# Nanobody design against a flavodoxin

The target is flavodoxin from a Lachnospiraceae bacterium.

Target sequence: MSKVAIIYYSQTGNTKAMAEGIAEGVRANGGEATLYIPQEVKPYMVRDCSAIALGCPAMRFEQLDDDIFEPAYEAIKPEFPGKKIALFGSYGWGGGEWMRTWEDEIQKEGIQLAAESVICCETPNSEVMEECRQLGRKLS

Starting nanobody, numbered sequentially along the chain: DVQLQESGGGLVQAGGSLRLSCAASGSLSSMQVVGWWRQAPGKEREFVARINDNGNILLADSVKGRFTISIDSAENTLALQMNRLKPEDTAVYYCFAFRRRDYWGQGTQVTVSS

Computed backbone of the complex, before any changes:
């Protein structure tokens, strides 16, 4: 049974909805999904997971949240080797620039993403929610 | 693959109006976001306005109250109505669409003289 950690930061609920869709996909494929907010997750909690999905919306200046999300992300990053890693999030504008920057940085650190990142502009519609479920299936 | 073609740029005096249009070879209503960006000489490309796939509009603070963005679904065109133009609006304006990847037009020059 695959154990998948889904770690997400969300202020408006959009990225949270995406995280829940990914969890649905993991569970529908027979895996175990656990959702974490950044403040509650520690490295030991994800050590035995086979996959980690990471969600952060595009913040001002097309960056990750540096207050809550980034500290947790940096703390968990040593657990990434050997695991399937996938990214997701919502944006307000920009057409995905923060995600492309994030993907480039994680790949420079030697982490190959297990699936295409799922992004949407504000509220995820039914098509995006199905993409989130498909991402969950790929991770489990 | 989607191709975008801008039109409607030109020279206008400060305080004037201009309407940009963007024709698309593929359905704009199927895009996750459609919008406009601009680039002034020596500066990075900056956001102007967009419509998302829920129909919600966002405008940059610098153009709120002056610019209006709209889609004509029947003509499959994206429009930017620019009113009360200022010299600082001088830029190349790019039509932009996103679904899984970015699609950019070639750009149209808007020059606002004082």
């Amino acid at each position: 049974m695959s154990k998948v950690a889904i770690i997400y930061y969300s202020q408006t609920g959009n990225t949270k909805a995406m995280a829940e869709g990914i969890a649905e996909g993991v569970r529908a494929n027979g895996g175990e999904a656990t959702l974490y907010i950044p403040q509650e997750v520690k490295p030991y909690m994800v050590r035995d997971c086979s996959a980690i999905a990471l969600g952060c919306p595009a913040m001002r200046f097309e960056q990750l949240d540096d207050d809550i999300f980034e500290p947790a992300y940096e703390a968990i990053k040593p657990e990434f080797p050997g695991k399937k890693i996938a990214l997701f999030g919502s944006y307000g504008w920009g057409g995905g620039e923060w995600m492309r920057t994030w993907e480039d940085e994680i790949q420079k650190e030697g982490i190959q993403l297990a699936a295409e990142s799922v992004i949407c502009c504000e509220t995820p519609n039914s098509e995006v929610m199905e993409e989130c479920r498909q991402l969950g299936r790929k991770l489990s | 693959d989607v191709q975008l073609q801008e039109s409607g740029g030109g020279l206008v005096q400060a305080g004037g109006s201009l309407r940009l249009s963007c024709a698309a070879s593929g359905s704009l209503s199927s895009m996750q976001v459609v919008g406009w960006w601009r680039q002034a000489p020596g500066k990075e490309r900056e956001f102007v306005a967009r419509i998302n796939d829920n129909g919600n509009i966002l405008l940059a603070d610098s153009v709120k109250g002056r610019f209006t963005i709209s889609i004509d679904s029947a003509e499959n065109t994206l429009a930017l109505q620019m009113n009360r133009l200022k010299p600082e609006d001088t830029a190349v304006y790019y039509c932009f669409a996103f679904r899984r990847r970015d699609y950019w037009g070639q750009g149209t020059q808007v020059t606002v003289s004082s």

All structures and binding outcomes here come from computational prediction, not measurement.

## 1. R50T

R50T, in binder CDR2, is predicted to be harmful. Neither the arginine nor the threonine version docks convincingly, so contacts cannot explain the drop. The starting sequence remains the running best.

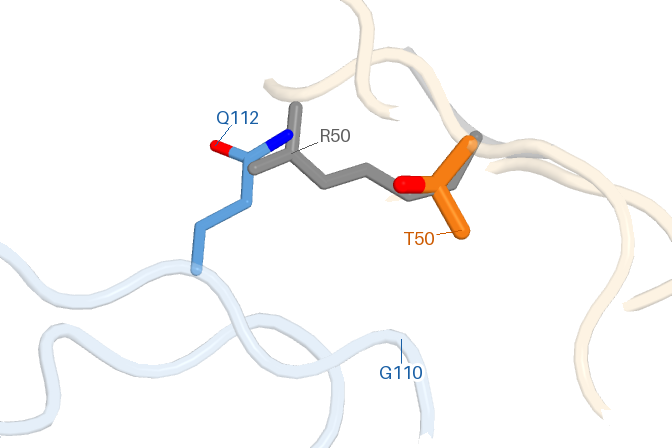
R50T near target G110 and Q112, with the old binder laid onto the new pose, the old side chain gray, the new one orange and target residues blue. These views use one predicted model apiece and draw its polar contacts as dashes; the discussion ignores those that don't recur across predictions.

## 2. D53H

D53H, also in CDR2, is predicted to be advantageous. A defined pose emerges, in which H53 hydrogen-bonds to the backbone of target T123 and to N125, which it also rests against. Trading a negative charge for a polar ring probably suits this loop, which includes the acidic E122. This design becomes the running best.

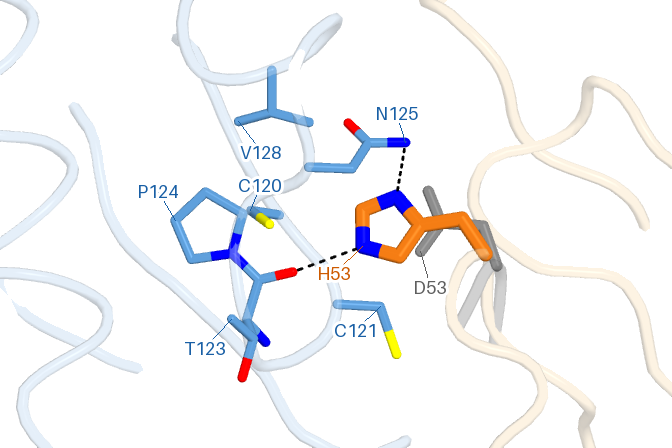
D53H beside target C121, T123, P124 and N125.

## 3. V33E

In CDR1, V33E is predicted to be strongly advantageous. Valine only grazes target Y91, whereas glutamate hydrogen-bonds to it, lies against W93 and bonds to the backbone of G94 and G95. Glycines leave their backbone amides accessible, which likely makes a good cradle for a carboxylate.

Binder F98 also gains contact with target G95, while hydrogen bonds from binder Q32 to target Y91 and binder N52 to target E122 disappear. V33E joins D53H in the running best.

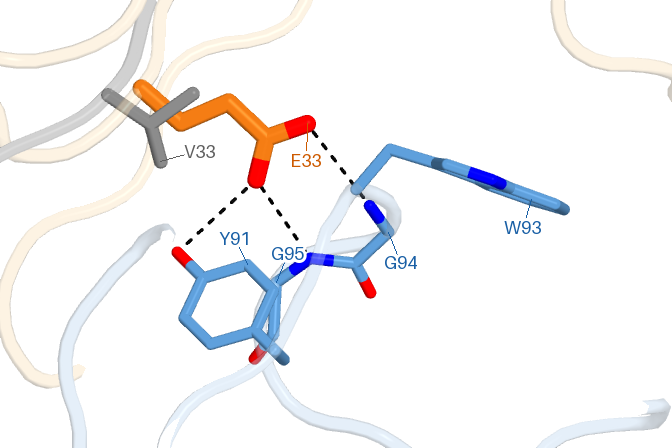
V33E with target Y91, W93, G94 and G95.

## 4. E33Y/N54L

E33Y/N54L is predicted to be severely damaging, and the binder can no longer be placed reliably. The mutations remove both the carboxylate at the target's glycine loop and the CDR2 asparagine that bonds to the backbone of target T123. Either loss could be responsible.

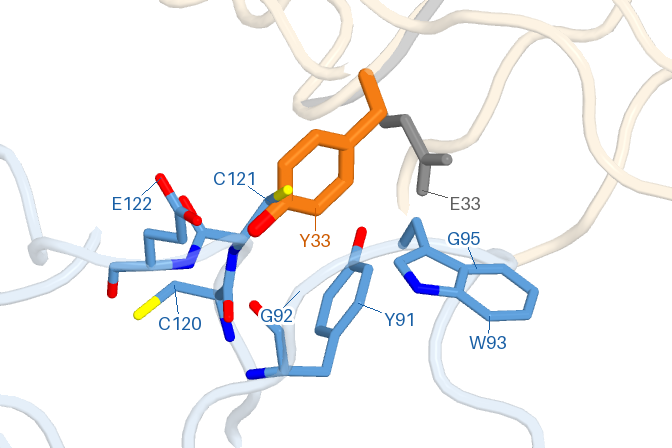
E33Y laid onto the earlier pose, near target Y91, G92, W93 and G95.

## 5. D102N

The CDR3 mutation D102N is predicted to be tolerated, with essentially no change. Aspartate forms a salt bridge with target R100, while the neutral asparagine only brushes that residue and G95. The bridge therefore seems to add little. The running best keeps D102.

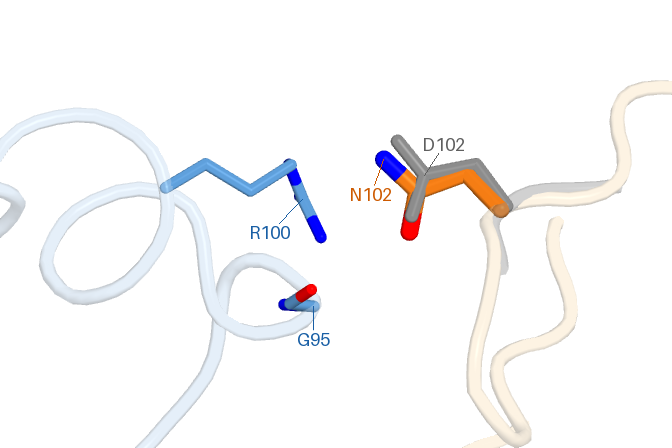
D102N beside target G95 and R100.

## 6. R99K/R100Y

R99K/R100Y, in CDR3, is predicted to be very harmful, leaving the pose uncertain. In the running best, binder R99 pairs with target E127 and binder R100 with target E116. Lysine keeps its charge and tyrosine does not, which makes R100Y the likelier cause, although this design cannot separate them.

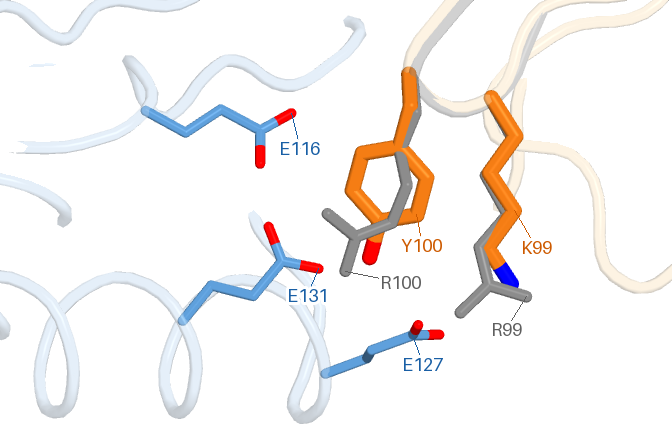
R99K/R100Y laid onto the earlier pose, near target E116, E127 and E131.

## 7. L58Q

L58Q is predicted to do major damage. This CDR2 leucine sits against target W93, and with glutamine no dependable pose is found. A polar amide is presumably a poor substitute for a hydrocarbon surface against the indole ring.

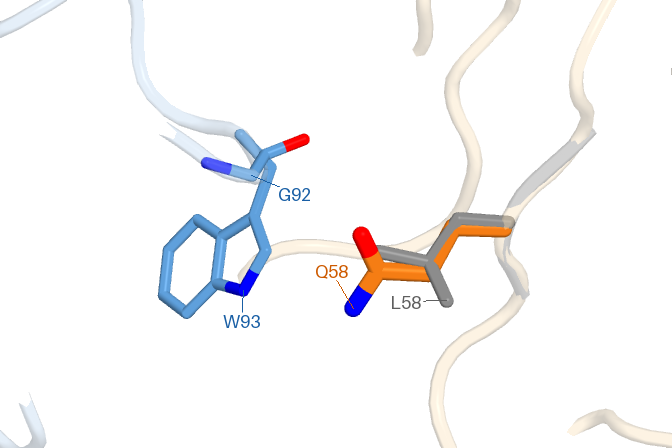
L58Q laid onto the earlier pose, near target G92 and W93.

## 8. E33W

E33W is predicted to be highly damaging, with no trustworthy docking. Tryptophan is bulky and cannot accept the hydrogen bonds that glutamate takes from target Y91, G94 and G95. This suggests that the aromatic residue at position 33 may have been enough to undermine design 4.

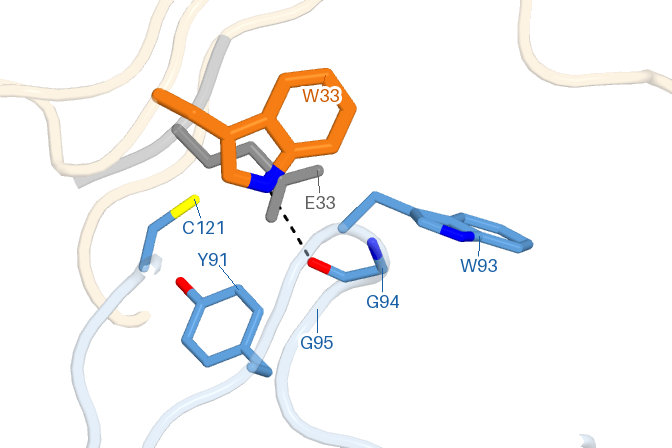
E33W with target Y91, W93, G94, G95 and C121.

## 9. E33D

The conservative mutation E33D is also predicted to be very harmful, and the pose again becomes unreliable. Aspartate keeps the charge but is a methylene shorter, so it probably cannot reach target Y91 and the glycine backbone together. Position 33 appears to need both the carboxylate and the length.

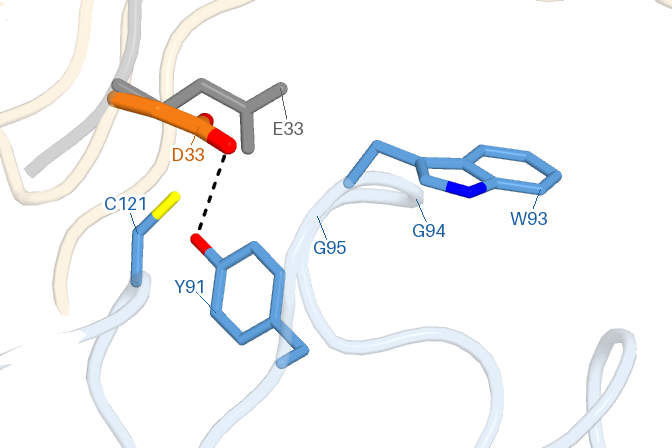
E33D with target Y91, W93, G94, G95 and C121.

## 10. R50V

R50V is predicted to be severely damaging. In the running best, R50 hydrogen-bonds to the backbone of target G92, lies along C121 and forms a salt bridge with E122, spanning both target loops. Valine has neither the reach nor the charge for this, which may explain why the binder loses its defined placement.

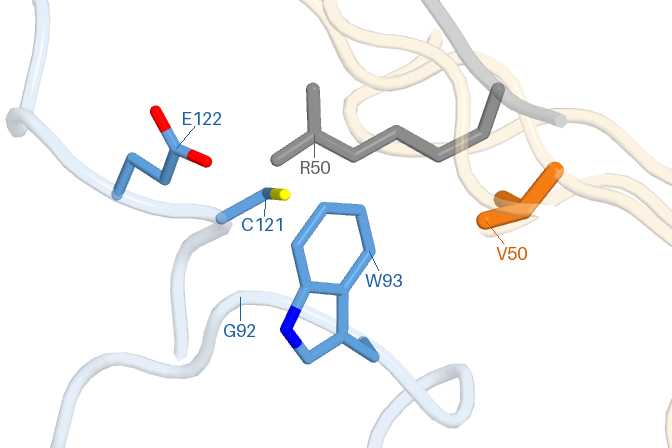
R50V with target G92, W93, C121 and E122.

## 11. R100P

For binder R100P, the predicted harm is large. The salt bridge with target E116 gives way to a glancing contact. Binder N52 gains a hydrogen bond to target E122 and binder F98 meets target Y91, but these do not compensate. Besides removing the charge, proline may constrain CDR3 unfavorably.

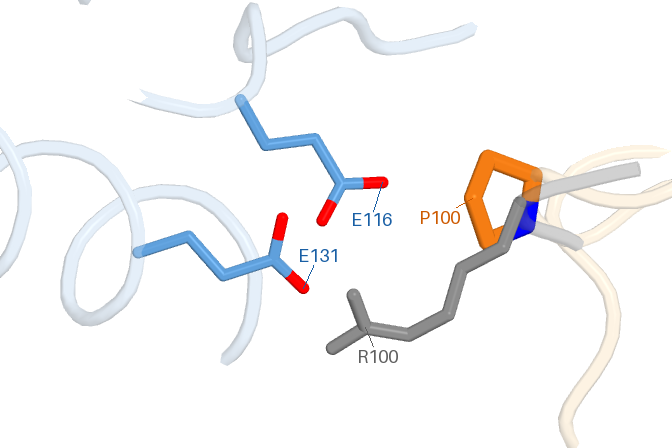
Binder R100P near target E116 and E131.

## 12. R99N/D102Y

R99N/D102Y is predicted to be strongly harmful, and no credible pose remains. The mutations remove the CDR3 salt bridges to target E127 and R100. Design 5 shows that the latter is dispensable, so tyrosine's bulk, the change at position 99, or both may be responsible.

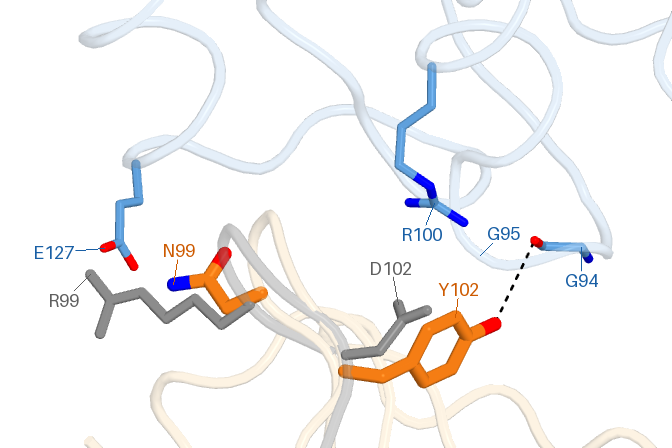
R99N/D102Y with target G94, G95, R100 and E127.

## 13. F98S/D102N

F98S/D102N, in CDR3, is predicted to be helpful. Phenylalanine contacts target G95 and I119, while serine only skims Y91 and G95. N102 gives up the salt bridge with target R100 and settles against G95. Binder Q32 loses its hydrogen bond to the backbone of target C121.

Because D102N alone makes little difference, the gain probably comes from F98S or from the combination. The contacts offer no clear reason, though a smaller residue may relieve crowding. Both mutations enter the running best.

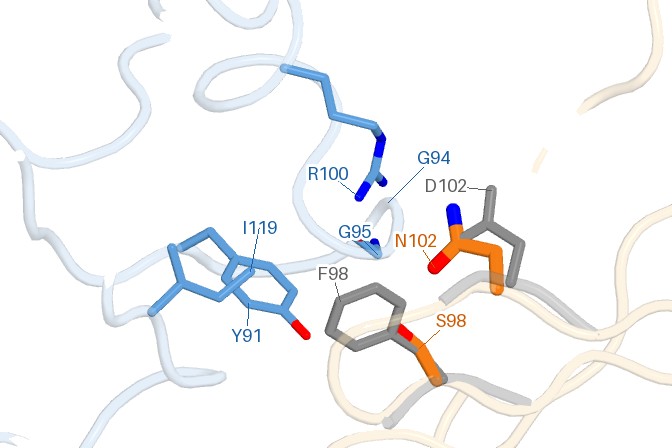
F98S/D102N with target Y91, G95, R100 and I119.

## 14. N56S/R99H

N56S/R99H is predicted to be harmless, though no improvement. CDR2 position 56 stays at the fringe of target E122 with either residue. R99 in the running best pairs with target E127 and E131, whereas histidine makes only faint contact with E127.

New hydrogen bonds from binder Q32 and N102 to the backbone of target C121 and G95, respectively, may offset that loss. The R99 salt bridges seem replaceable here, and the running best is unchanged.

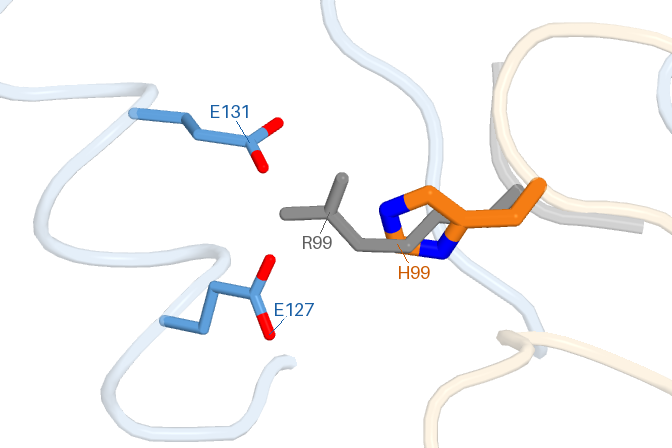
R99H near target E127 and E131.

## 15. N102E

N102E is predicted to be heavily damaging. Glutamate leaves asparagine's contact with target G95 and forms a salt bridge with target R100, but also comes close to the negatively charged E97. Since the shorter aspartate is acceptable here, the trouble is probably that glutamate carries its charge into range of E97.

Binder E33 also loses contact with target W93. Added contacts from binder Q32, H53 and R100 do not make up the difference.

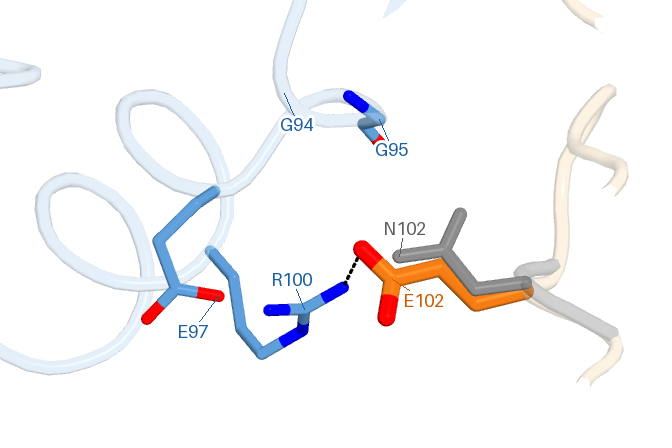
N102E with target G95, E97 and R100.

## 16. Q32I/N102Q

Q32I/N102Q is predicted to be harmful. In CDR1, Q32 hydrogen-bonds to the backbone of target I119 and touches C120, while isoleucine makes only nonpolar contact with these residues and Y91. Q102 hydrogen-bonds to target E97 and the G95 backbone, and binder E33 trades contact with target C121 for closer contact with Y91.

The lost bond to I119 may be the cost, but neither mutation is tested alone. The running best stands.

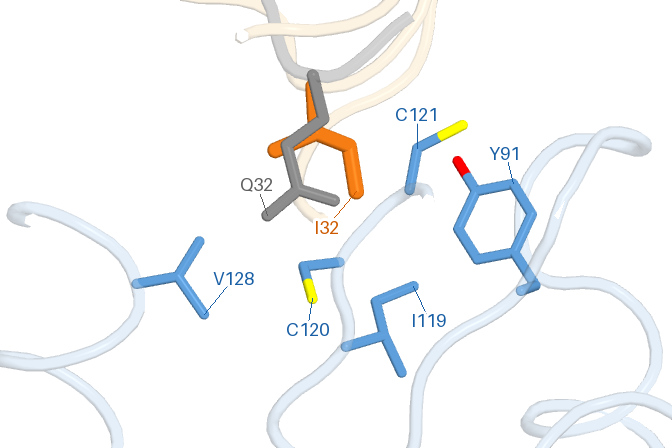
Q32I with target Y91, I119, C120 and C121.

## 17. R50S

R50S is predicted to be very damaging. Serine just reaches target W93 and keeps none of arginine's contacts with G92, C121 and E122. Binder E33 loses its bond to target Y91, N52 its bond to the C121 backbone, and Q32 its contact with C120. New hydrogen bonds from binder Q32, N56 and N102 fail to compensate, suggesting that R50 also holds its neighbors in position.

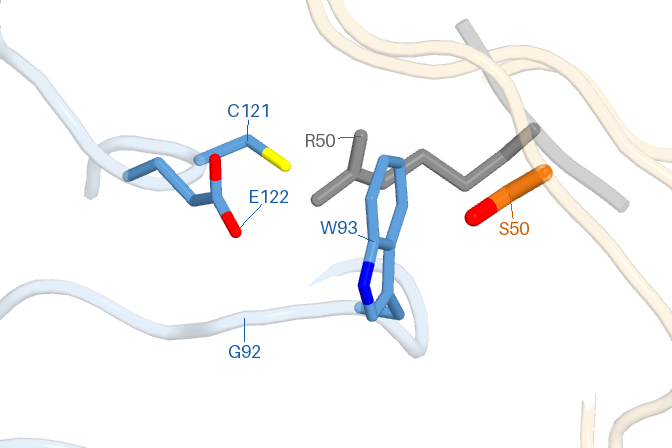
R50S with target G92, W93, C121 and E122.

## The final design

The overall best is design 13, carrying V33E/D53H/F98S/D102N. It is predicted to be far better than the start, with a confidently modelled interface.

Final sequence: DVQLQESGGGLVQAGGSLRLSCAASGSLSSMQEVGWWRQAPGKEREFVARINHNGNILLADSVKGRFTISIDSAENTLALQMNRLKPEDTAVYYCFASRRRNYWGQGTQVTVSS

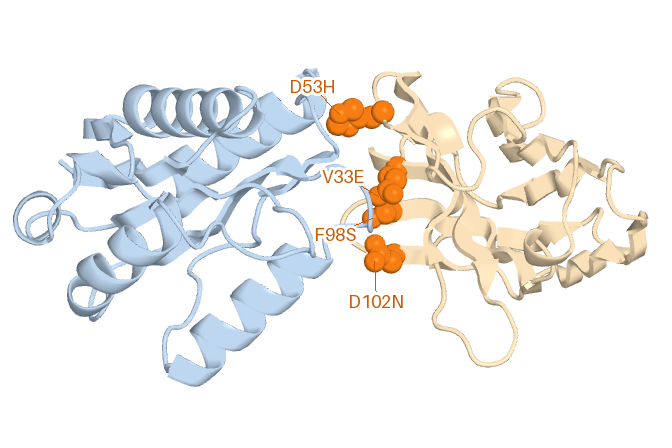
The final complex, with the target pale blue, the binder pale orange and side chains that differ from the start as orange spheres.

## What this target wants

The predictions favor a binder that grips both the target's Y91–G95 segment and its I119–N125 segment. Binder position 33 needs glutamate to engage target Y91 and the glycine backbone, and position 50 needs arginine's length and charge to span target G92 and E122. Target W93 favors hydrophobic partners, supplied by binder L58 and framework residues W37 and F47.

Along the second segment, the modelled interface relies on backbone hydrogen bonds from polar binder residues Q32, N52, H53 and N54, with histidine preferred over aspartate at 53. In CDR3, the predictions favor keeping binder R100 against target E116 and E131, and pairing a small serine at 98 with asparagine at 102. Positions 56 and 99 allow some variation.

The predictions argue against shorter or aromatic residues at binder position 33, small residues at 50, a polar amide at 58, proline at 100 and glutamate at 102, where a new salt bridge comes with likely repulsion from target E97.